A binder for this site has to solve two chemical problems at once. The target, a YlxQ family RNA-binding protein from Bacillales, presents helices on which leucines and a phenylalanine lie among lysines and an arginine. Covering the hydrophobic groups releases ordered water, but covering the charges is costly unless they find polar partners. Our binder is a nanobody (VHH), numbered sequentially along its chain rather than by an antibody scheme. All structures and binding effects described here are predicted by computation, and none is measured.

Target: MKVGREKWISLLGLAARARELVSGEELVINDIRRKNVYLVLISADASAATAKKIQDKCQHYDIPYKVGADRFVLGSAIGKAERVVIGVKSKGFAGKISDLMDQ

Starting nanobody: QVQLQESGGGLVQPGGSLRLSCAASGSISSADLMGWYRQAPGKQREPVAISFSGDDTVYAEPVKGRFTISRDNAQNKVYLQMNSLKPEDTAVYYCWLFDLDADTLSWGQGTQVTVSS

Computed backbone of the complex, before any changes:
């Protein structure tokens, strides 16, 4: 187990500051349909209905997704109170975040 | 710690070009991401361009096609070639480095770019 803050959460915060994220269910779905995101993050505490809805959209449009953290951790990382769904609009950020989550 | 020094700013006419440089020194564990932000008078800092340690880059929409970011990984330097400059590009341009291994974000002191006839 690593000591300290998880690195993918730090990188998510940097992506937010770079304006390379979209968040919220409806906005993320719109960007999934437009293929304007390279990775979708879903909080581990998302409802079964929300998770299925987002995962089905990701699968339909061939967008990878990862499940991790909870809505308060995701929200705090990007300067919001809470967030269940986040889209990553940058290939570079998406790749590094995905790699760090797989560790 | 990490020191970042920008250079290459100045006064240019609309349509002109400038090349900014940024050198990073000090205690650097990794230079996974380097990039540029800018701040115009009375505005918040905004992203301009990011260079990842690989080939990936990110550009803010207003500068796409006009600005090119590049880096020298061996010397931890990053460059910003700014072409077709417009008055709205007038700002202080800040270099930054995110050291993923150290989990630190460092900023330079900035270099002024003024685009005016």
């Amino acid at each position: 187990m690593k000591v300290g803050r998880e690195k993918w959460i730090s990188l998510l915060g940097l992506a937010a500051r770079a304006r390379e994220l979209v968040s919220g269910e409806e906005l993320v779905i719109n960007d999934i349909r437009r293929k304007n995101v390279y990775l979708v993050l879903i909080s581990a505490d998302a409802s079964a209905a929300t998770a299925k809805k987002i995962q089905d959209k990701c699968q339909h449009y061939d967008i990878p997704y990862k499940v991790g953290a909870d809505r308060f951790v995701l929200g705090s990382a990007i300067g919001k109170a809470e967030r269940v769904v986040i889209g990553v609009k940058s290939k570079g950020f998406a790749g590094k975040i995905s790699d760090l989550m797989d560790q | 710690q990490v020191q970042l020094q920008e250079s290459g700013g100045g006064l240019v006419q609309p349509g002109g070009s400038l090349r900014l440089s940024c050198a990073a020194s000090g205690s650097i564990s990794s230079a996974d991401l380097m990039g540029w932000y800018r701040q115009a008078p009375g505005k918040q800092r905004e992203p301009v361009a990011i260079s990842f340690s690989g080939d990936d880059t990110v550009y803010a929409e207003p500068v796409k096609g006009r600005f090119t970011i590049s880096r020298d990984n061996a010397q931890n330097k990053v460059y910003l070639q700014m072409n077709s400059l417009k008055p709205e590009d007038t700002a202080v341009y800040y270099c930054w480095l995110f050291d993923l291994d150290a989990d630190t974000l460092s900023w330079g002191q900035g270099t002024q770019v003024t685009v005016s006839s």

At the outset, binder residues L33, I50 and F52 gather around target F93, while binder W96 and F98 cover target L14. Binder D101 and D103 make polar contacts with target K7 and S10. Each variant is compared with the parent, the best design so far. Edits always refer to the binder.

V58N, in CDR2, leaves predicted binding essentially unchanged. Valine rests against target E20, in a loop, whereas asparagine hydrogen-bonds to it. Meanwhile binder F52 loses touch with target K96, so the gain and loss may cancel. The parent stays.

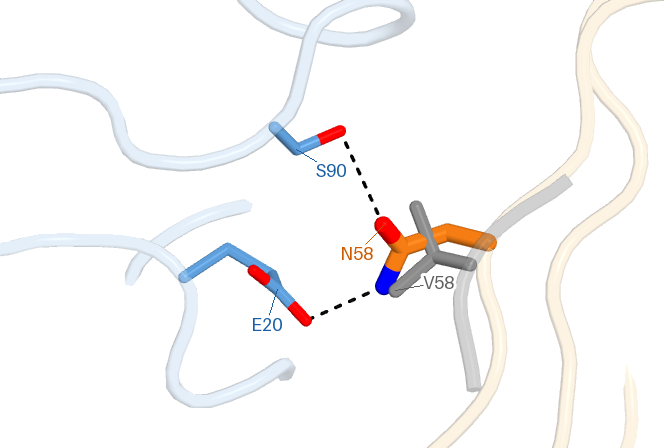
V58N near target E20 and S90, with the old side chain gray, the new one orange and target residues blue. In every panel, a dashed line is a polar contact in that particular model; some don't hold up in repeat predictions, and the text doesn't count them.

V58I is expected to hurt. The parent's valine contacts target E20, but with isoleucine no reliable bound arrangement emerges. The extra carbon may be hard to accommodate, though that is only an inference. V58 remains.

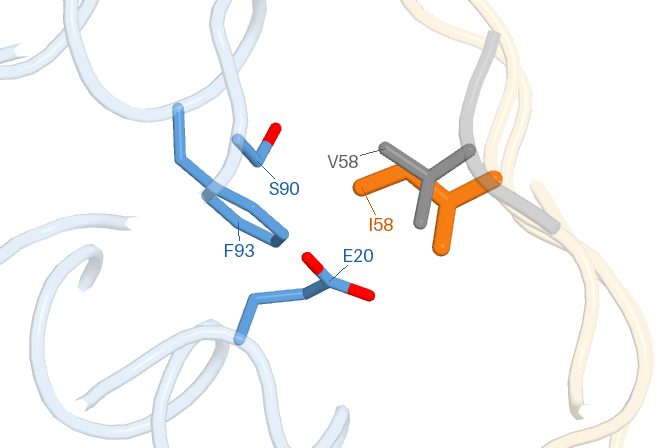
V58I with target E20, S90 and F93.

With F52S, also in CDR2, the modelled interface deteriorates sharply. Phenylalanine lies across target G92, F93 and K96, and since glycine has no side chain, a ring can approach the helix closely there. Serine offers little nonpolar surface, and the complex can no longer be modelled with confidence. The edit is discarded.

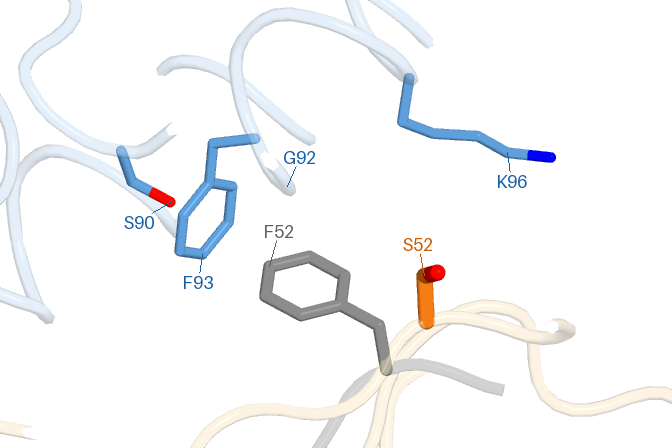
F52S beside target S90, G92, F93 and K96.

L105E, in CDR3, improves predicted binding. Leucine only grazes target R17, whereas glutamate forms a salt bridge with it, a natural pairing for a positively charged side chain. Elsewhere, binder V58 gains contact with target F93 as binder L33 loses it. In the framework, Y37 gives up its hydrogen bond to the target's R17 backbone, and P47 leaves target R19. The charge pair apparently outweighs these losses, and this variant becomes the parent.

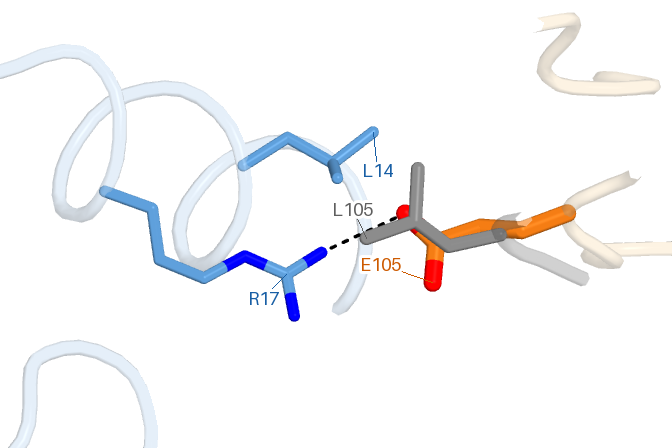
L105E with target L14 and R17.

I50L, in CDR2, is about level with the parent by the score. Both isomers sit against target F93. Binder D32 gains a salt bridge to target K96, and binder L33 and L100 reach target F93 and K7, respectively. Additional contacts need not mean a better design, and I50 stays.

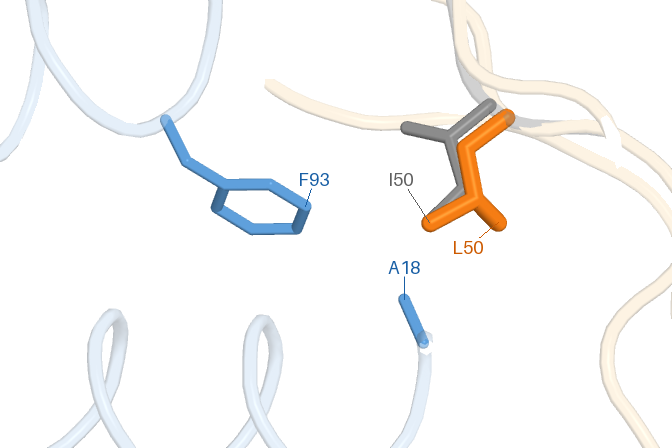
I50L near target A18 and F93.

I50V greatly reduces predicted binding. Isoleucine reaches target F93, but valine, one carbon shorter, holds no lasting contact with the target. A new contact between binder L33 and target L11 does not compensate. Since leucine is tolerated, reach seems to matter more here than branching. The parent is retained.

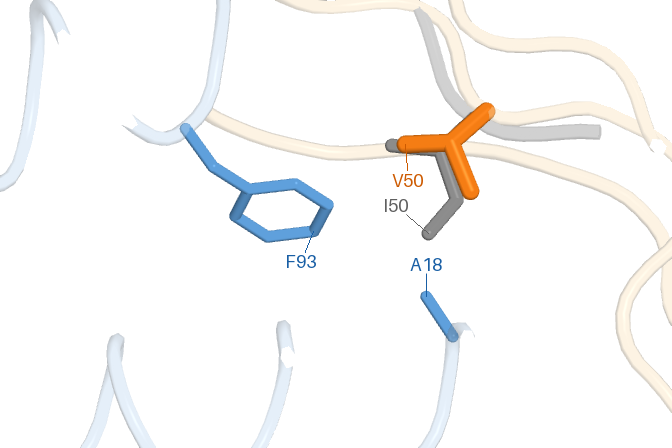
I50V near target A18 and F93.

The CDR2 edit D56L is inferior by the score. Aspartate and leucine both lie against target G92, so the contacts do not explain the result. A negative charge may simply suit the neighborhood of target K91 better. D56 is kept.

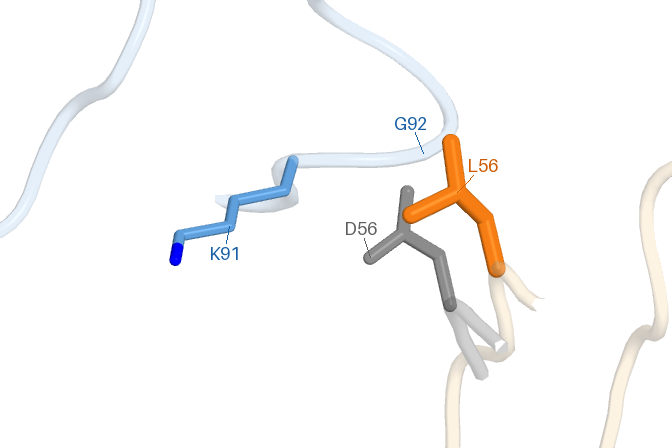
D56L beside target K91 and G92.

F52Y is expected to hurt badly. Phenylalanine covers target G92, F93 and K96, yet adding a single hydroxyl leaves no dependable model of the complex. That group may lack room or a hydrogen-bonding partner. The edit is dropped.

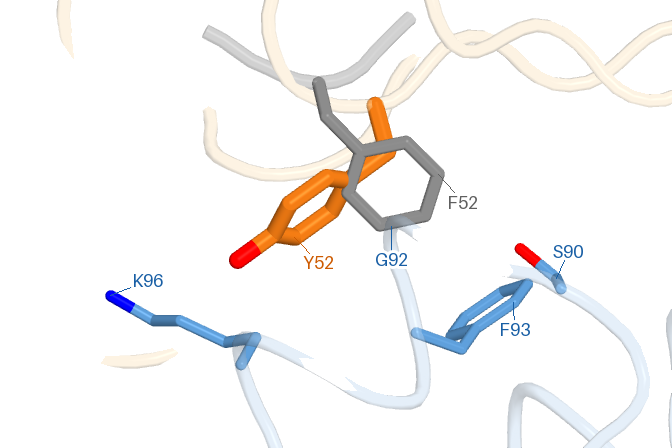
F52Y with target S90, G92, F93 and K96.

Under F52M, predicted binding is reduced. Methionine preserves the ring's contacts with target G92 and F93 but not K96, and binder I50 also parts from target F93. A flexible chain seems an incomplete substitute for a flat ring, and the parent stands.

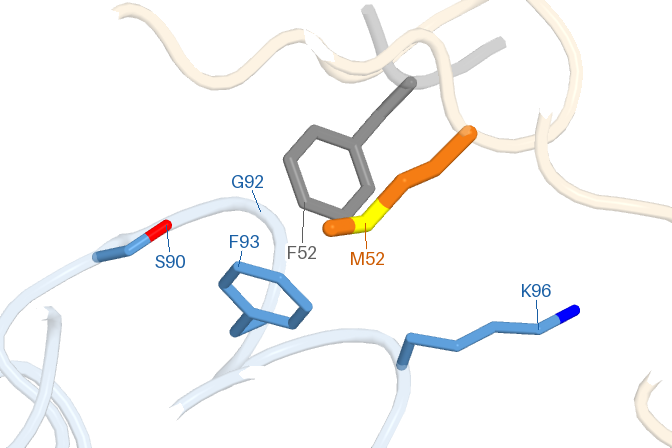
F52M with target S90, G92, F93 and K96.

The modelled interface deteriorates with D101P, in CDR3. In the current parent, D101 hydrogen-bonds to target K7 through a backbone interaction, while proline makes only glancing contact. Proline has no amide hydrogen and restricts the loop's shape, and either property could cost that bond. D101 remains.

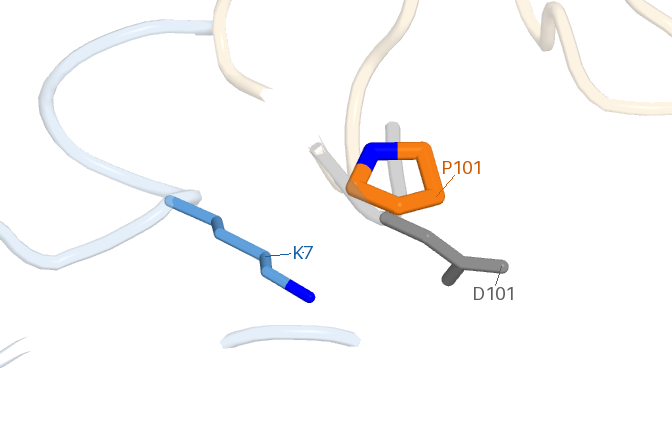
D101P next to target K7.

F52P lowers predicted binding. Proline still meets target G92 and F93 but lacks phenylalanine's contact with target K96, while binder L33 picks up target L11. The small ring probably covers too little of the helix, and it is not adopted.

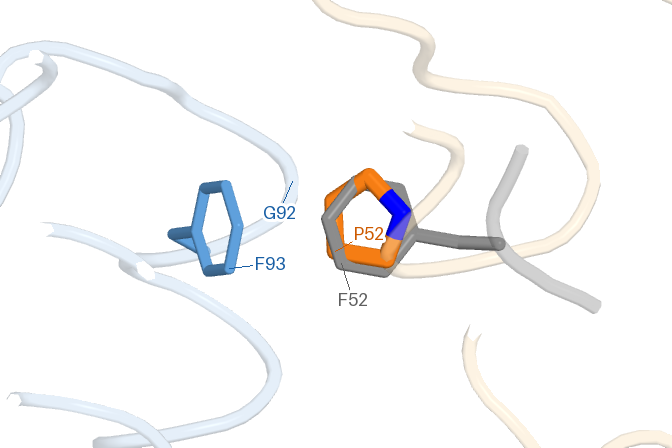
F52P with target G92 and F93, the old binder laid onto the new pose.

T104K, in CDR3, is expected to help. Neither threonine nor lysine contacts the target consistently. However, binder L33 regains target F93, and binder L100 now meets the target's own L100. The effect appears to be indirect, perhaps through the shape of the loop, and the contacts do not reveal its cause. The new parent carries L105E and T104K.

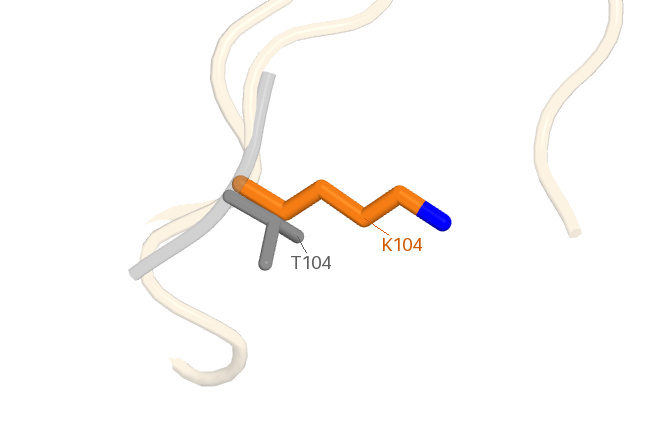
T104K, with no target residue close enough to be drawn.

F52L is far inferior by the score. Leucine keeps target G92 and F93 but loses K96. Binder L33 and I50 both come away from target F93, and binder D56 from target K91, although binder F98 gains target S10. The pattern suggests that the ring helps seat its neighbors. F52 stays.

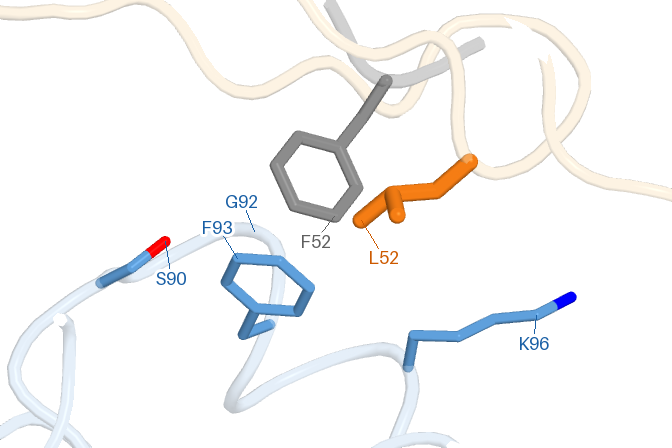
F52L among target S90, G92, F93 and K96.

F52Y, now on the parent that carries T104K, reduces predicted binding severely. As before, phenylalanine's contacts with target G92, F93 and K96 give way to a complex that cannot be placed reliably. Aromatic character alone appears insufficient, and the parent is unchanged.

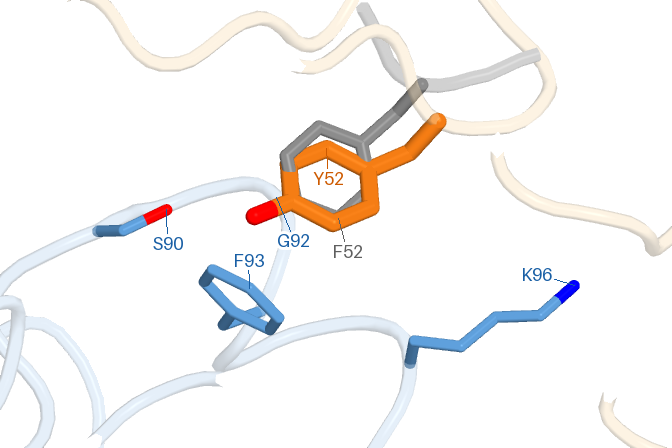
F52Y among target S90, G92, F93 and K96.

With L100I, in CDR3, the modelled interface improves. The binder's leucine touches only target L100, whereas isoleucine also reaches target L11 and K96. Binder Y37 additionally settles against target R17. The two side chains are the same size, so moving the branch nearer the backbone probably gives a closer fit between the helices. This edit joins L105E and T104K in the parent.

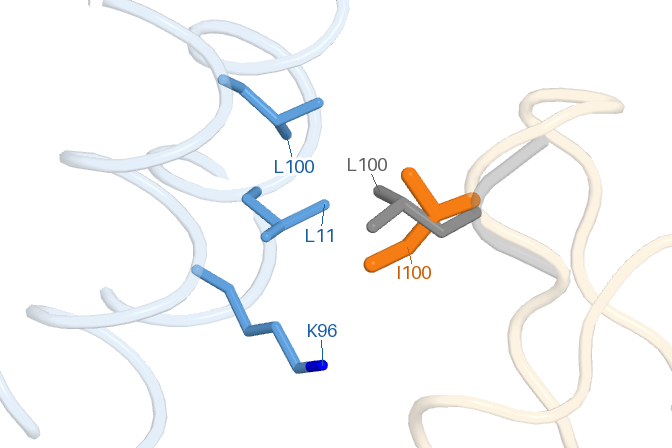
L100I with target L11, K96 and L100.

Predicted binding falls steeply with F98I, in CDR3. Phenylalanine covers target L11 and L14, but isoleucine leaves both and merely brushes target M1. Binder Y37 loses its hydrogen bond and packing with target R17, and binder I100 trades target K96 for packing and a backbone hydrogen bond with target K7. The broad ring plausibly anchors this loop on the leucines, and it is retained.

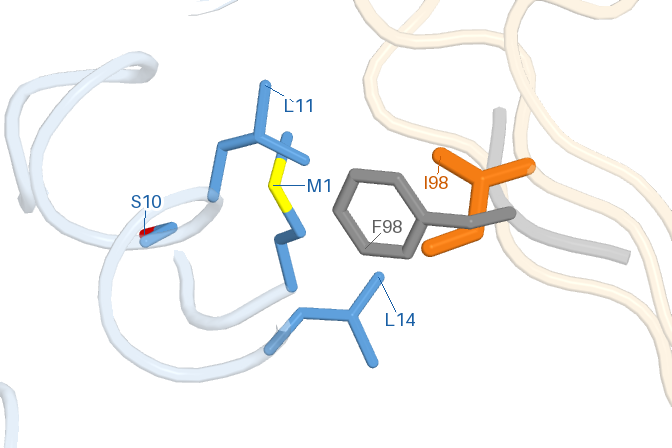
F98I with target M1, S10, L11 and L14.

F52L, made on the parent that includes L100I, is expected to hurt. This time leucine matches phenylalanine's contacts with target G92, F93 and K96, and binder L33 gains K96. Yet binder I50 again loses target F93, and binder D56 loses target K91. Touching the same residues is apparently not the same as fitting them equally well. The edit is not kept.

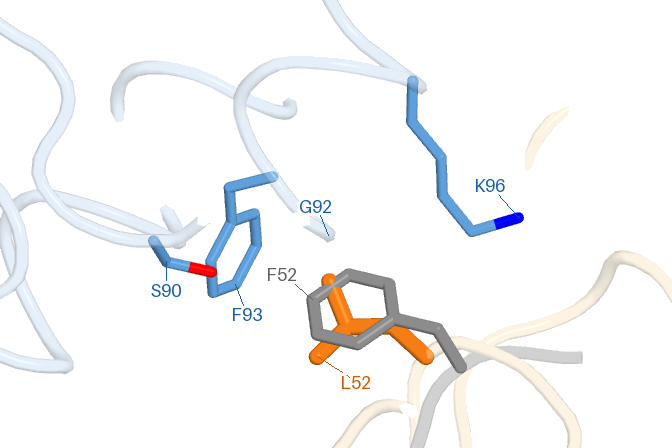
F52L beside target S90, G92, F93 and K96.

The best design overall therefore carries L100I, T104K and L105E, all in CDR3. It is far superior to the starting nanobody by the score, and its interface is predicted with confidence.

Final nanobody: QVQLQESGGGLVQPGGSLRLSCAASGSISSADLMGWYRQAPGKQREPVAISFSGDDTVYAEPVKGRFTISRDNAQNKVYLQMNSLKPEDTAVYYCWLFDIDADKESWGQGTQVTVSS

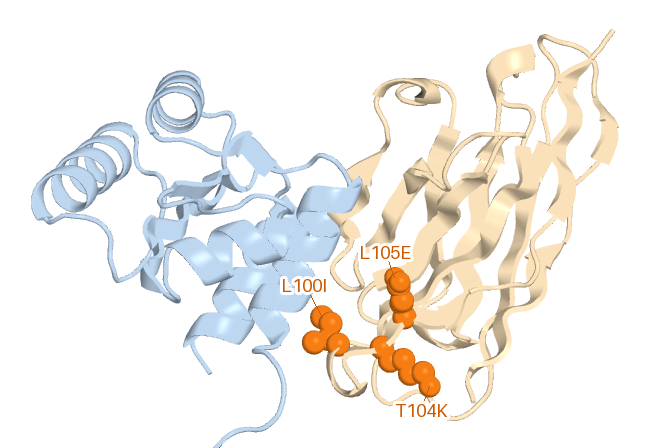
The whole final complex, with the target pale blue, the binder pale orange and the side chains that differ from the start as orange spheres.

For this target, the predictions favor a hydrophobic center built on two binder phenylalanines: F52 over target G92, F93 and K96, and F98 over target L11 and L14, with binder W96 also on L14. Binder position 50 needs the reach of isoleucine or leucine to meet target F93, and position 100 does better with isoleucine than leucine among target L11, K96 and L100. Position 58 accepts valine or asparagine beside target E20.

Around that center, the predictions favor acidic and polar partners, notably binder E105 for target R17, along with D56 near target K91 and D101 at target K7. Lysine is preferred to threonine at binder position 104, although it makes no persistent contact. The final model also pairs binder Y37 with target R17, D32 and S53 with target K96, and D103 with target S10, though no edit tests those positions. The changes to avoid, by these predictions, are replacing either phenylalanine (even with tyrosine at 52), shortening position 50, and placing isoleucine at 58, leucine at 56 or proline at 101.